# Side chains at a minibinder's interface with an NTF2 family protein

The target was a nuclear transport factor 2 (NTF2) family protein from Stenotrophomonas. Its site consisted mostly of loops, bordered by a helical stretch, and offered a mixture of hydrophobic side chains, charges and exposed backbone.

Target sequence: MLSDGCAAFVAAHACGEAKQDAALAMIKAALPVITSIDWQRVPSRLEVPGVGLERLAQELSAIADAVGLPGEAVLTIVQVDGAVPSLGSRLQDWLVHAEELDFVDTLFLSMEDRVLIHWDFYKSLYAVRF

Starting minibinder, 90 residues: GISDEQLERLASILEELIKNSKDERIIYIYKSFYEAVIAKDTATVRRYLRLAKFMLDSAQSSEEKLEYFKKEDNNLDKYEELMEIYEEIQ

Predicted structure:
């Protein structure tokens, strides 16, 4: 059960199903997807293993900078656990609620910048500009 | 909405998917989906069905992906059953 603050964030930032579909279609068209992204087939990937919640803010910010994601970019954020809808927000705004939004996989997509960051089930952090 | 009969069918299919899968990540997803079905959380159930459709569509996008999917999960018939219910709910 989400706290009142996180629930309000989700309600305020939920994006429609059409935007979620567009995000997933873009990822599927650009990257090798089976049940998830096969990062081993993405040679241009950035990769940081062992990124738990304590390290997430630091490592997510660092990998975003390294892959060229602008700091104020509004992302389409897809939580691959159906518990919450996809969200539209800046990275820093999402990070405020990361402890409660730690689901199976989180995909942070900038459609405009063509950047994807993926915090996966195994707590590896991946990024690519495509 | 989703009827109690449809929720019961979804629960049965998910029990089989959980039983048959060897992938820890996929099992976690199906267990979370199952909990939403038991709770009758219709909005969450619909979101899980859309995710299942995305995974199935992705697996069916090429012969290579489909063969890999069959080897790893061996639950294609159960995904088809989920999609039958998804179409009923539409």
């Amino acid at each position: 059960m989400l706290s009142d603050g996180c629930a309000a964030f989700v309600a305020a930032h939920a994006c429609g199903e059409a935007k979620q579909d567009a995000a997933l279609a873009m990822i599927k068209a650009a990257l090798p997807v089976i049940t998830s992204i096969d990062w081993q087939r993405v040679p241009s990937r950035l990769e940081v293993p062992g990124v738990g919640l304590e390290r997430l803010a630091q490592e997510l910010s660092a990998i975003a900078d390294a892959v060229g994601l602008p700091g104020e970019a509004v992302l389409t954020i897809v939580q691959v656990d159906g518990a919450v809808p996809s969200l539209g927000s800046r990275l820093q705004d999402w990070l405020v609620h990361a402890e409660e939004l730690d689901f199976v996989d989180t995909l942070f997509l900038s459609m405009e910048d063509r950047v994807l960051i993926h915090w996966d089930f195994y707590k590896s952090l991946y990024a690519v500009r495509f | 909405g989703i009827s109690d009969e449809q929720l019961e069918r979804l629960a049965s299919i998910l029990e089989e998917l959980i039983k048959n899968s060897k992938d820890e990540r996929i099992i976690y997803i199906y267990k979370s989906f199952y909990e939403a079905v038991i709770a009758k959380d219709t909005a969450t159930v619909r979101r899980y069905l859309r995710l299942a459709k995305f995974m199935l569509d992705s697996a069916q996008s090429s012969e290579e992906k489909l063969e890999y999917f069959k080897k790893e999960d061996n639950n294609l018939d159960k995904y088809e059953e989920l999609m039958e219910i998804y179409e009923e709910i539409q």

Helix 2 of the binder faced target residues T35, V104, D105 and F121. Helix 3 ran from the target loop at V80 to P85, past the helical residues E17, D21, L24 and K28, to the loop at V33 to T35. Helix 4 met that last loop and target R41.

All structures were generated by a model, and all effects on binding were predicted from them rather than measured. Each variant was made from, and compared with, the best design so far, called the template. Substitutions were always in the binder.

## Helices 2 and 3 and the target's hydrophobic patches

The short version for I to V at both positions 27 and 38: likely no change in predicted binding. Neither helix 2 position kept a steady contact with the target, before or after, so trimming a methyl group from each presumably left the interface alone. The starting design remained the template.

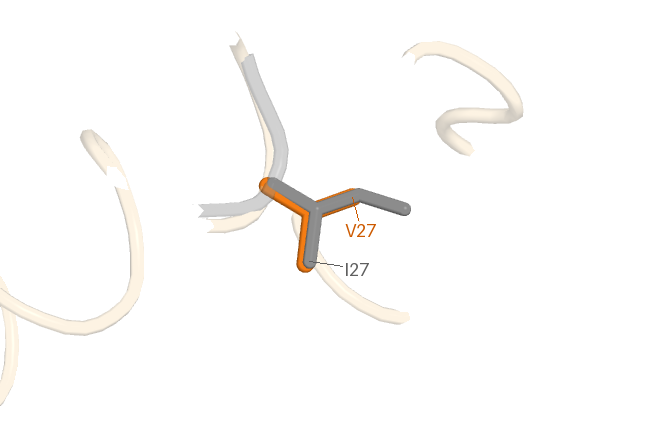
I to V at position 27, with the old side chain gray and the new one orange; target residues, blue in close-ups, were too distant to draw here. The close-ups each come from a single predicted structure, whose polar contacts are dashed; the description keeps to bonds found in a majority of the models.

F to H at position 54: a far worse binder, by prediction. The phenylalanine on helix 3 had rested against target L24, K28 and V33, whereas the variant could not be placed reliably on the target. Histidine's smaller, more polar ring was probably a poor match for this hydrocarbon surface.

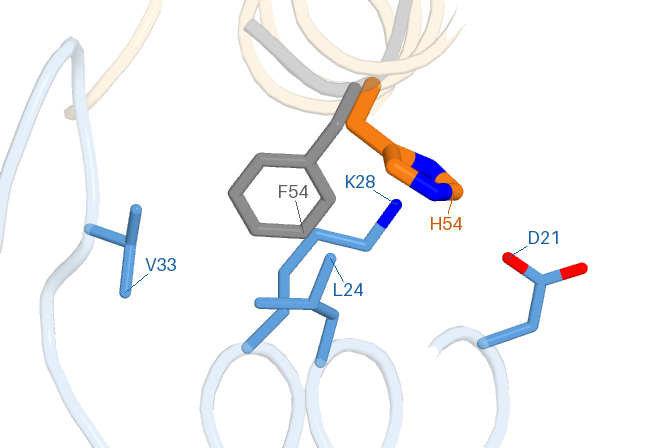
F to H at position 54, overlaid on the template's pose, with target D21, L24, K28 and V33.

For Y to F at position 28 with R to I at position 47, predicted affinity fell far below the template's. Binder Y28 had touched target V104 and F121, while binder R47 had hydrogen-bonded to the backbone of target G82 and A83 and lain along V84 and P85. No dependable pose emerged. An isoleucine side chain cannot donate hydrogen bonds, a plausible cause, although this pair did not separate the substitutions.

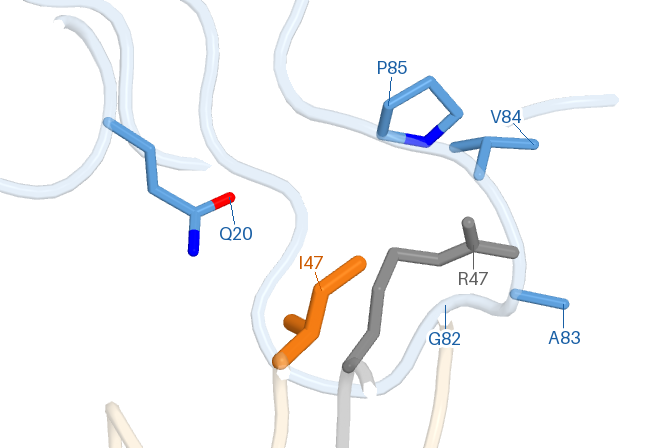
R to I at position 47, with target Q20 and G82 to P85.

## Around target F121 and R41

Engineered into the template, R to Y at position 25 greatly loosened predicted binding. This helix 2 arginine had hydrogen-bonded to the backbone of target T35, packed against V104 and F121, and formed a salt bridge with D105. The variant's placement was uncertain, but a rigid, neutral ring seemed unlikely to replace a flexible chain tipped with hydrogen-bond donors.

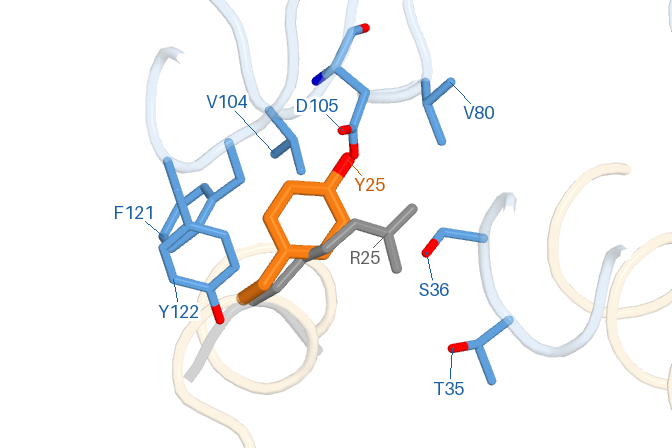
R to Y at position 25, overlaid on the template's pose, with target T35, V104, D105 and F121.

Consider E to I at position 24 with E to R at position 64, which sharply worsened modelled binding. Binder E24 had leaned on target F121, and binder E64 had paired with target R41. The variant settled into no convincing pose. Placing a positive charge near R41 may have caused repulsion, or the branched isoleucine may have fitted badly; neither was tested alone.

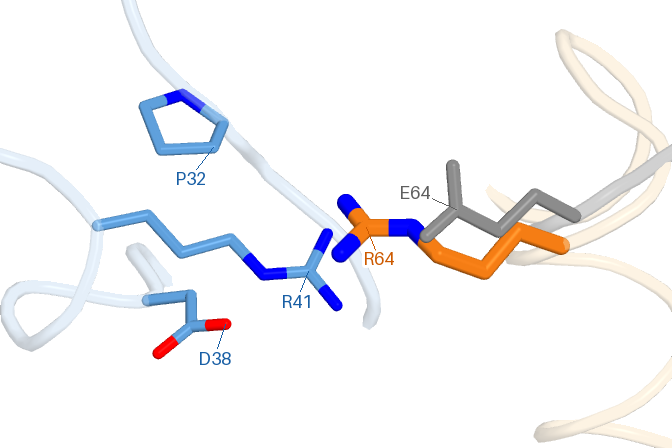
E to R at position 64, overlaid on the template's pose, with target P32, D38 and R41.

## The target loops at G82 and D105

The short version for T to S at position 44: likely better binding, as computed. On helix 3, threonine had only grazed target G82 and A83, whereas serine hydrogen-bonded to the G82 backbone. Without the neighbouring methyl group, the hydroxyl may have turned more freely toward the loop. This variant became the template.

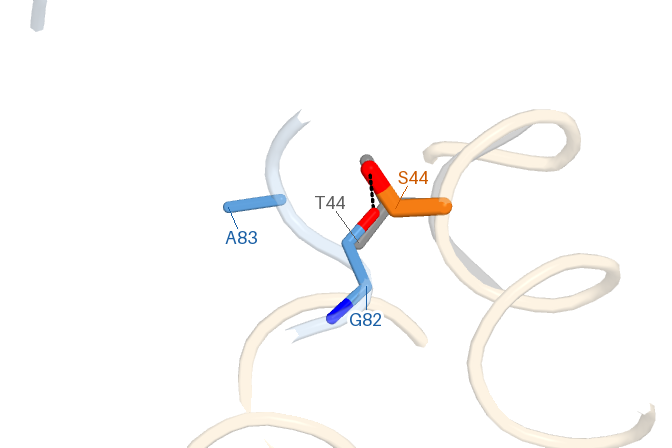
T to S at position 44, with target G82 and A83.

R to H at position 25: a worse predicted binder. Histidine still packed against target V104 and F121, but a hydrogen bond replaced the salt bridge with D105, and the bond to the T35 backbone disappeared. The shorter side chain apparently could not span these loops as arginine had.

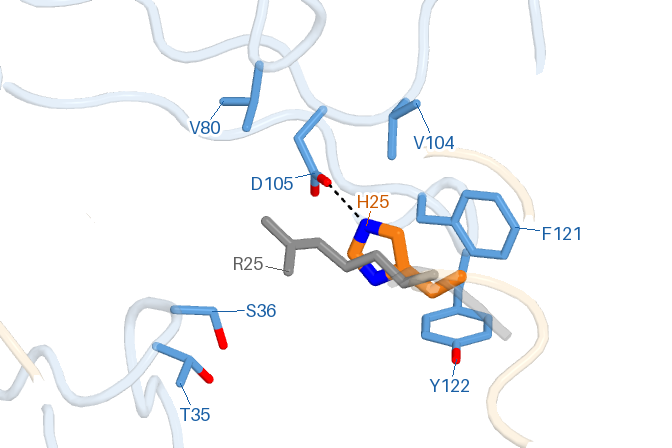
R to H at position 25, with target T35, V104, D105 and F121.

For R to Y at position 47, computed affinity declined steeply from the template's. Arginine had hydrogen-bonded to the backbone of target G82, A83 and V84. Tyrosine instead bonded to the Q79 backbone and sat against D81 and G82. Binder S44 gained packing on target G82, but binder Y48 and S58 lost hydrogen bonds to target D81 and I34, respectively, and binder L51 left target V80. The ring seemed to disturb the fit along helix 3.

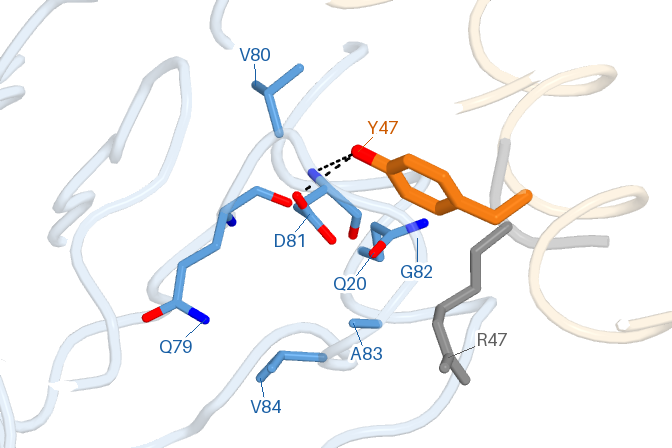
R to Y at position 47, with target Q20 and Q79 to V84.

Built into the template, Y to S at position 48 tightened predicted binding. The helix 3 tyrosine had hydrogen-bonded to target D81 and packed against D81 and G82. Serine scarcely reached G82, but binder S32 now bonded to target D81. Removing bulk may have let that loop settle against helix 2, a reminder that a residue with contacts can still be in the way. S48 was carried forward.

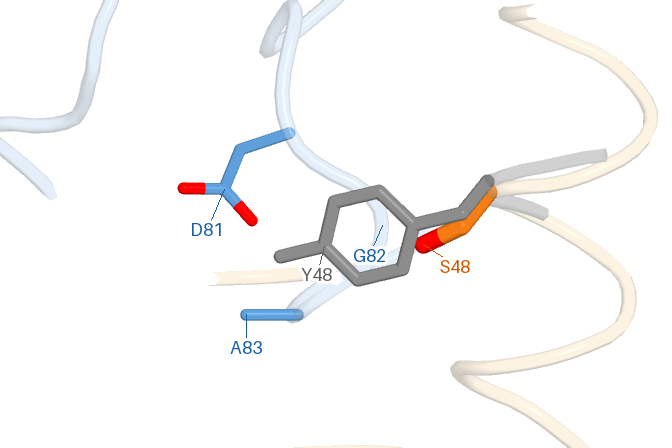
Y to S at position 48, with target D81, G82 and A83.

## Helices 3 and 4 and the target's I34 loop

Consider S to T at position 44 with E to W at position 64, which left modelled binding about the same. Threonine traded the hydrogen bond to target G82 for packing, and tryptophan traded the salt bridge with target R41 for packing on I34 and R41. Binder R46 gained a salt bridge with target E17, while binder S58, K65 and F69 lost contacts along target V33 to T35. Gains and losses may have cancelled, and the template stood.

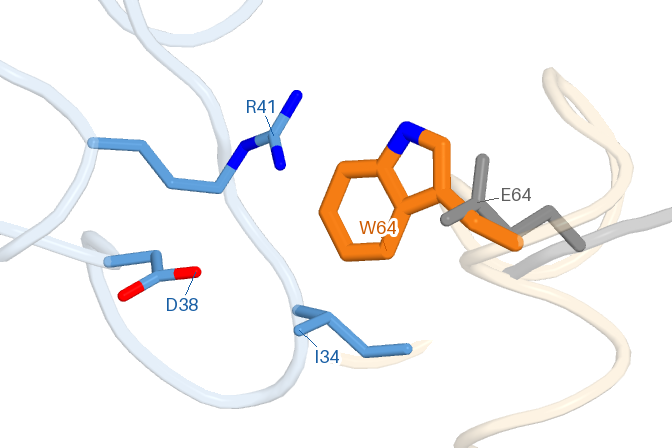
E to W at position 64, with target I34, D38 and R41.

The short version for L to Q at position 51 with K to D at position 65: weaker expected binding. Glutamine kept leucine's contact with target V80 but not with D81. Aspartate still touched target I34 but lost lysine's hydrogen bond to the V33 backbone, and binder S58 lost its bonds to the same loop. A carboxylate cannot donate to a backbone carbonyl, which may have mattered, though either substitution could have been responsible.

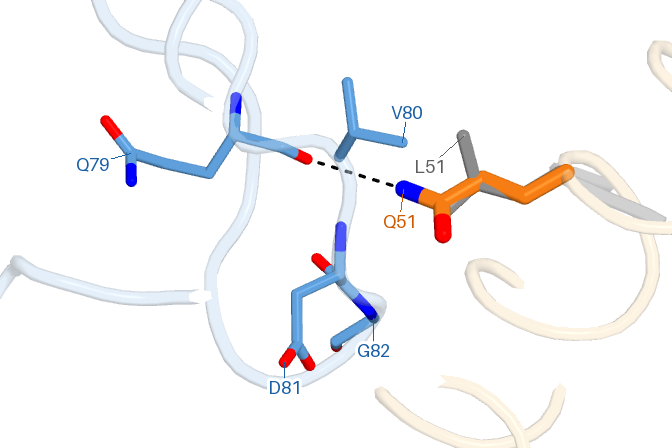
L to Q at position 51, with target Q79 to G82.

S to E at position 61 with Y to E at position 68: a better binder, as modelled. The helix 3 serine had made no lasting contact, whereas E61 packed against target K28 and formed a salt bridge with it. Position 68, on helix 4, stayed against target I34, which also gained packing from binder S58 and F69. The charge pair offered an attractive explanation, but the substitutions were tested together, and both entered the template.

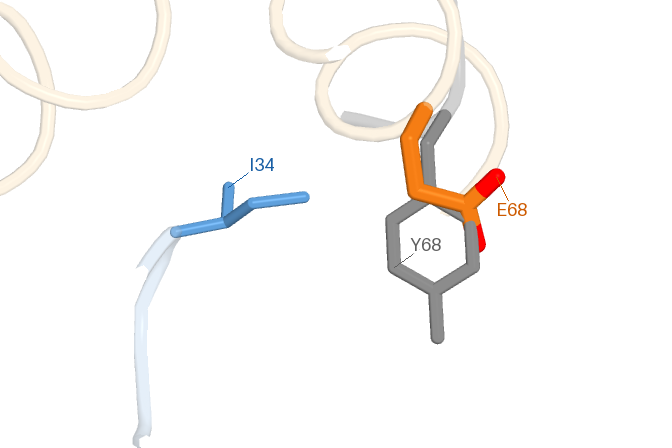
Y to E at position 68, with target I34.

For F to L at position 54 with E to S at position 61, predicted affinity dropped far below the template's. Leucine only brushed target L24, where phenylalanine had covered L24, K28 and V33, and serine gave up the salt bridge with K28. Binder S58 and F69 also lost their packing on target I34. Leucine may have been too small for the patch, although its effect was entangled with the loss of E61.

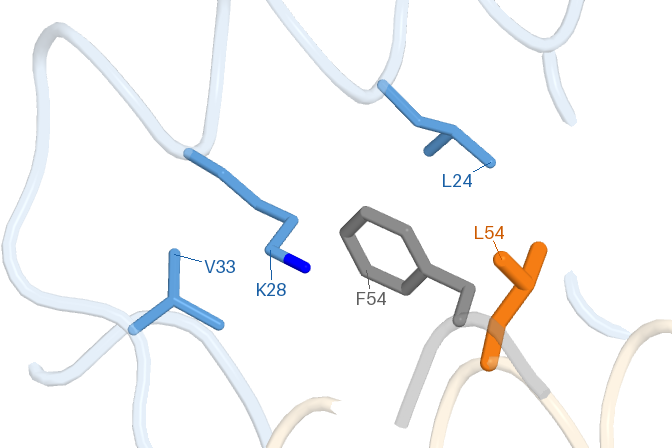
F to L at position 54, with target L24, K28 and V33.

## Around target T35, R41 and V104

Introduced together, L to M at position 17 and I to L at position 26 tightened computed binding. Position 17, on helix 1, had no steady target contact in either form, and position 26, on helix 2, lay against target T35 in both. Binder R25 gained packing on target S36, but the contacts did little to explain the improvement. Both substitutions joined the template.

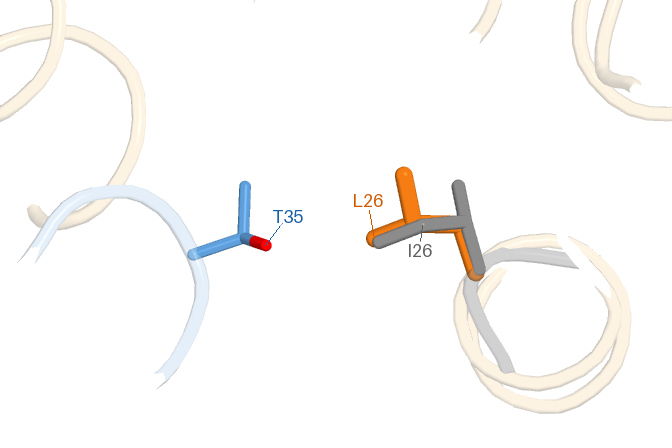
I to L at position 26, with target T35.

Consider E to P at position 64, which left predicted binding essentially alone. In this template the glutamate only skimmed target R41, and proline made no steady contact, so there was probably little to lose. Proline often disrupts helices but appeared tolerated here. It was not carried forward.

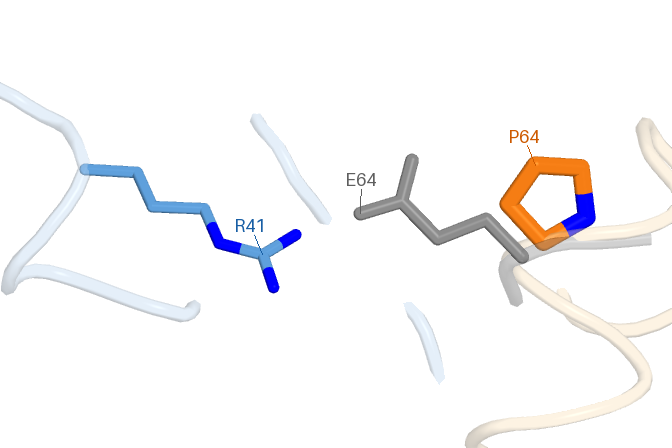
E to P at position 64, with target R41.

The short version for Y to V at position 28: likely no change in modelled binding. Valine packed against target V104 and F121 as tyrosine had, suggesting that a modest hydrophobic side chain sufficed at this helix 2 position. The template kept Y28.

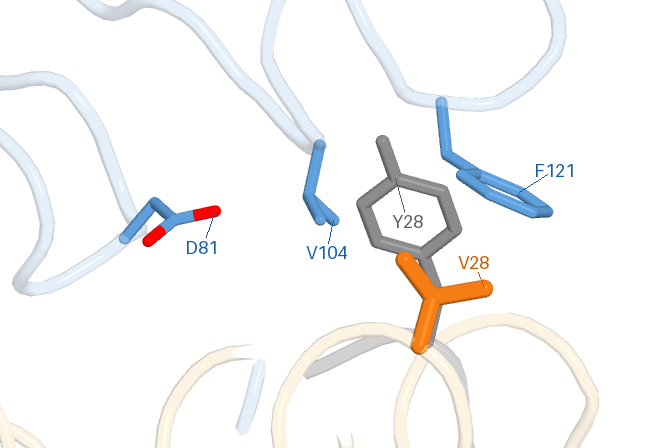
Y to V at position 28, with target D81, V104 and F121.

D to L at position 23 with I to Y at position 29: no appreciable change in predicted binding. Position 23, in a binder loop, lost a faint contact with target Y122, and position 29 exchanged packing on target V104 for a glancing touch on V80. Binder R25 shifted its packing from target S36 and V104 to T35 and lost its salt bridge with D105, while binder E72 gained a hydrogen bond to target T35. The new contacts may have compensated. Neither substitution was kept.

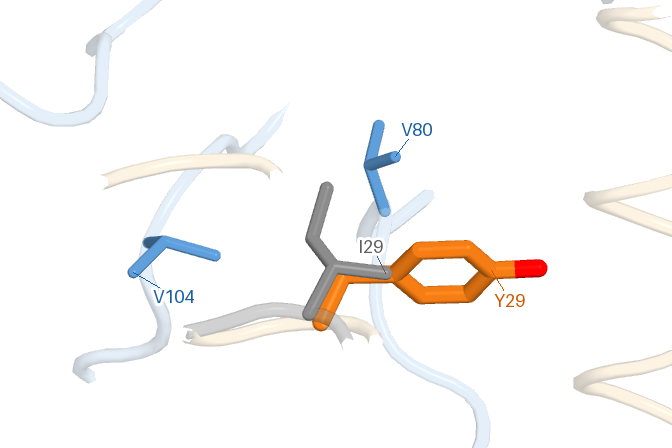
I to Y at position 29, with target V80 and V104.

For M to L at position 55 with K to D at position 65, expected affinity declined from the template's. Leucine preserved methionine's packing on target T35, and aspartate again touched I34 without bonding to the V33 backbone. Binder R25 also lost a hydrogen bond to target T35, and binder L51 lost contact with target D81. Both variants containing D65 fared worse, which cast suspicion on it without isolating it.

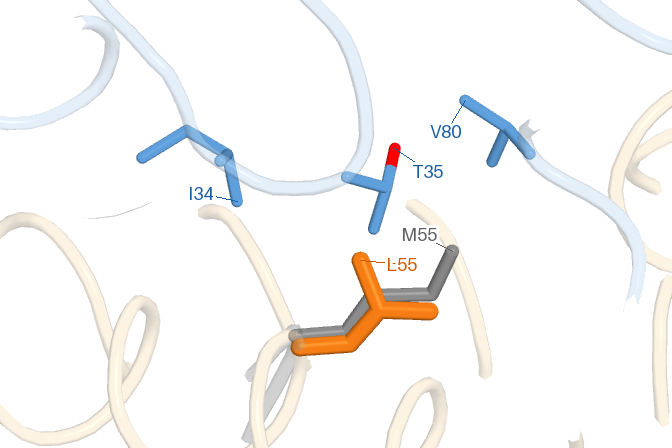
M to L at position 55, with target I34, T35 and V80.

## The whole interface

The best design overall was predicted to bind far better than the start, and its interface was modelled with confidence. It carried L to M at position 17, I to L at position 26, T to S at position 44, Y to S at position 48, S to E at position 61 and Y to E at position 68.

Final sequence: GISDEQLERLASILEEMIKNSKDERLIYIYKSFYEAVIAKDTASVRRSLRLAKFMLDSAQESEEKLEEFKKEDNNLDKYEELMEIYEEIQ

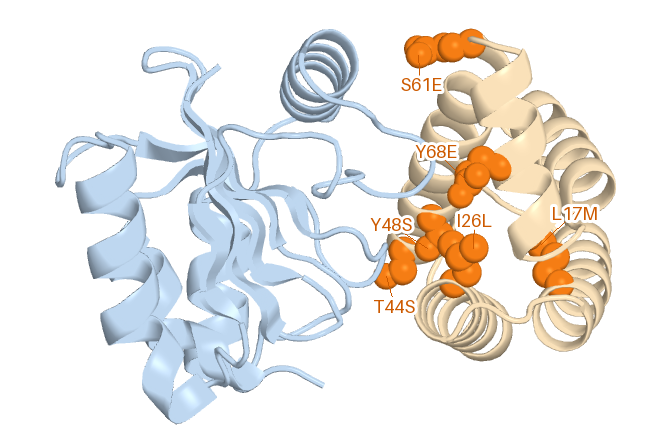
The final complex, with the target pale blue, the binder pale orange and the side chains that differ from the start as orange spheres.

The predictions favored a binder anchored by R25, R47 and F54. Arginine at position 25 linked the target's T35 and D105 loops, arginine at 47 donated hydrogen bonds to the backbone around target G82, and phenylalanine at 54 covered target L24, K28 and V33. Beside the G82 loop, small serines were preferred at binder positions 44 and 48. With less certainty, since the evidence came from paired substitutions, the predictions also favored E61 facing target K28 together with E68, M17 together with L26, and keeping K65 as a donor to the target's V33 backbone, alongside hydrophobic L51 and M55.

Binder positions 27, 28 and 38 tolerated valine, and position 64 tolerated proline. The predictions argued against tyrosine or histidine at 25, tyrosine at 47 and histidine at 54, and more tentatively against leucine at 54, aspartate at 65 and a positive charge at 64, opposite target R41.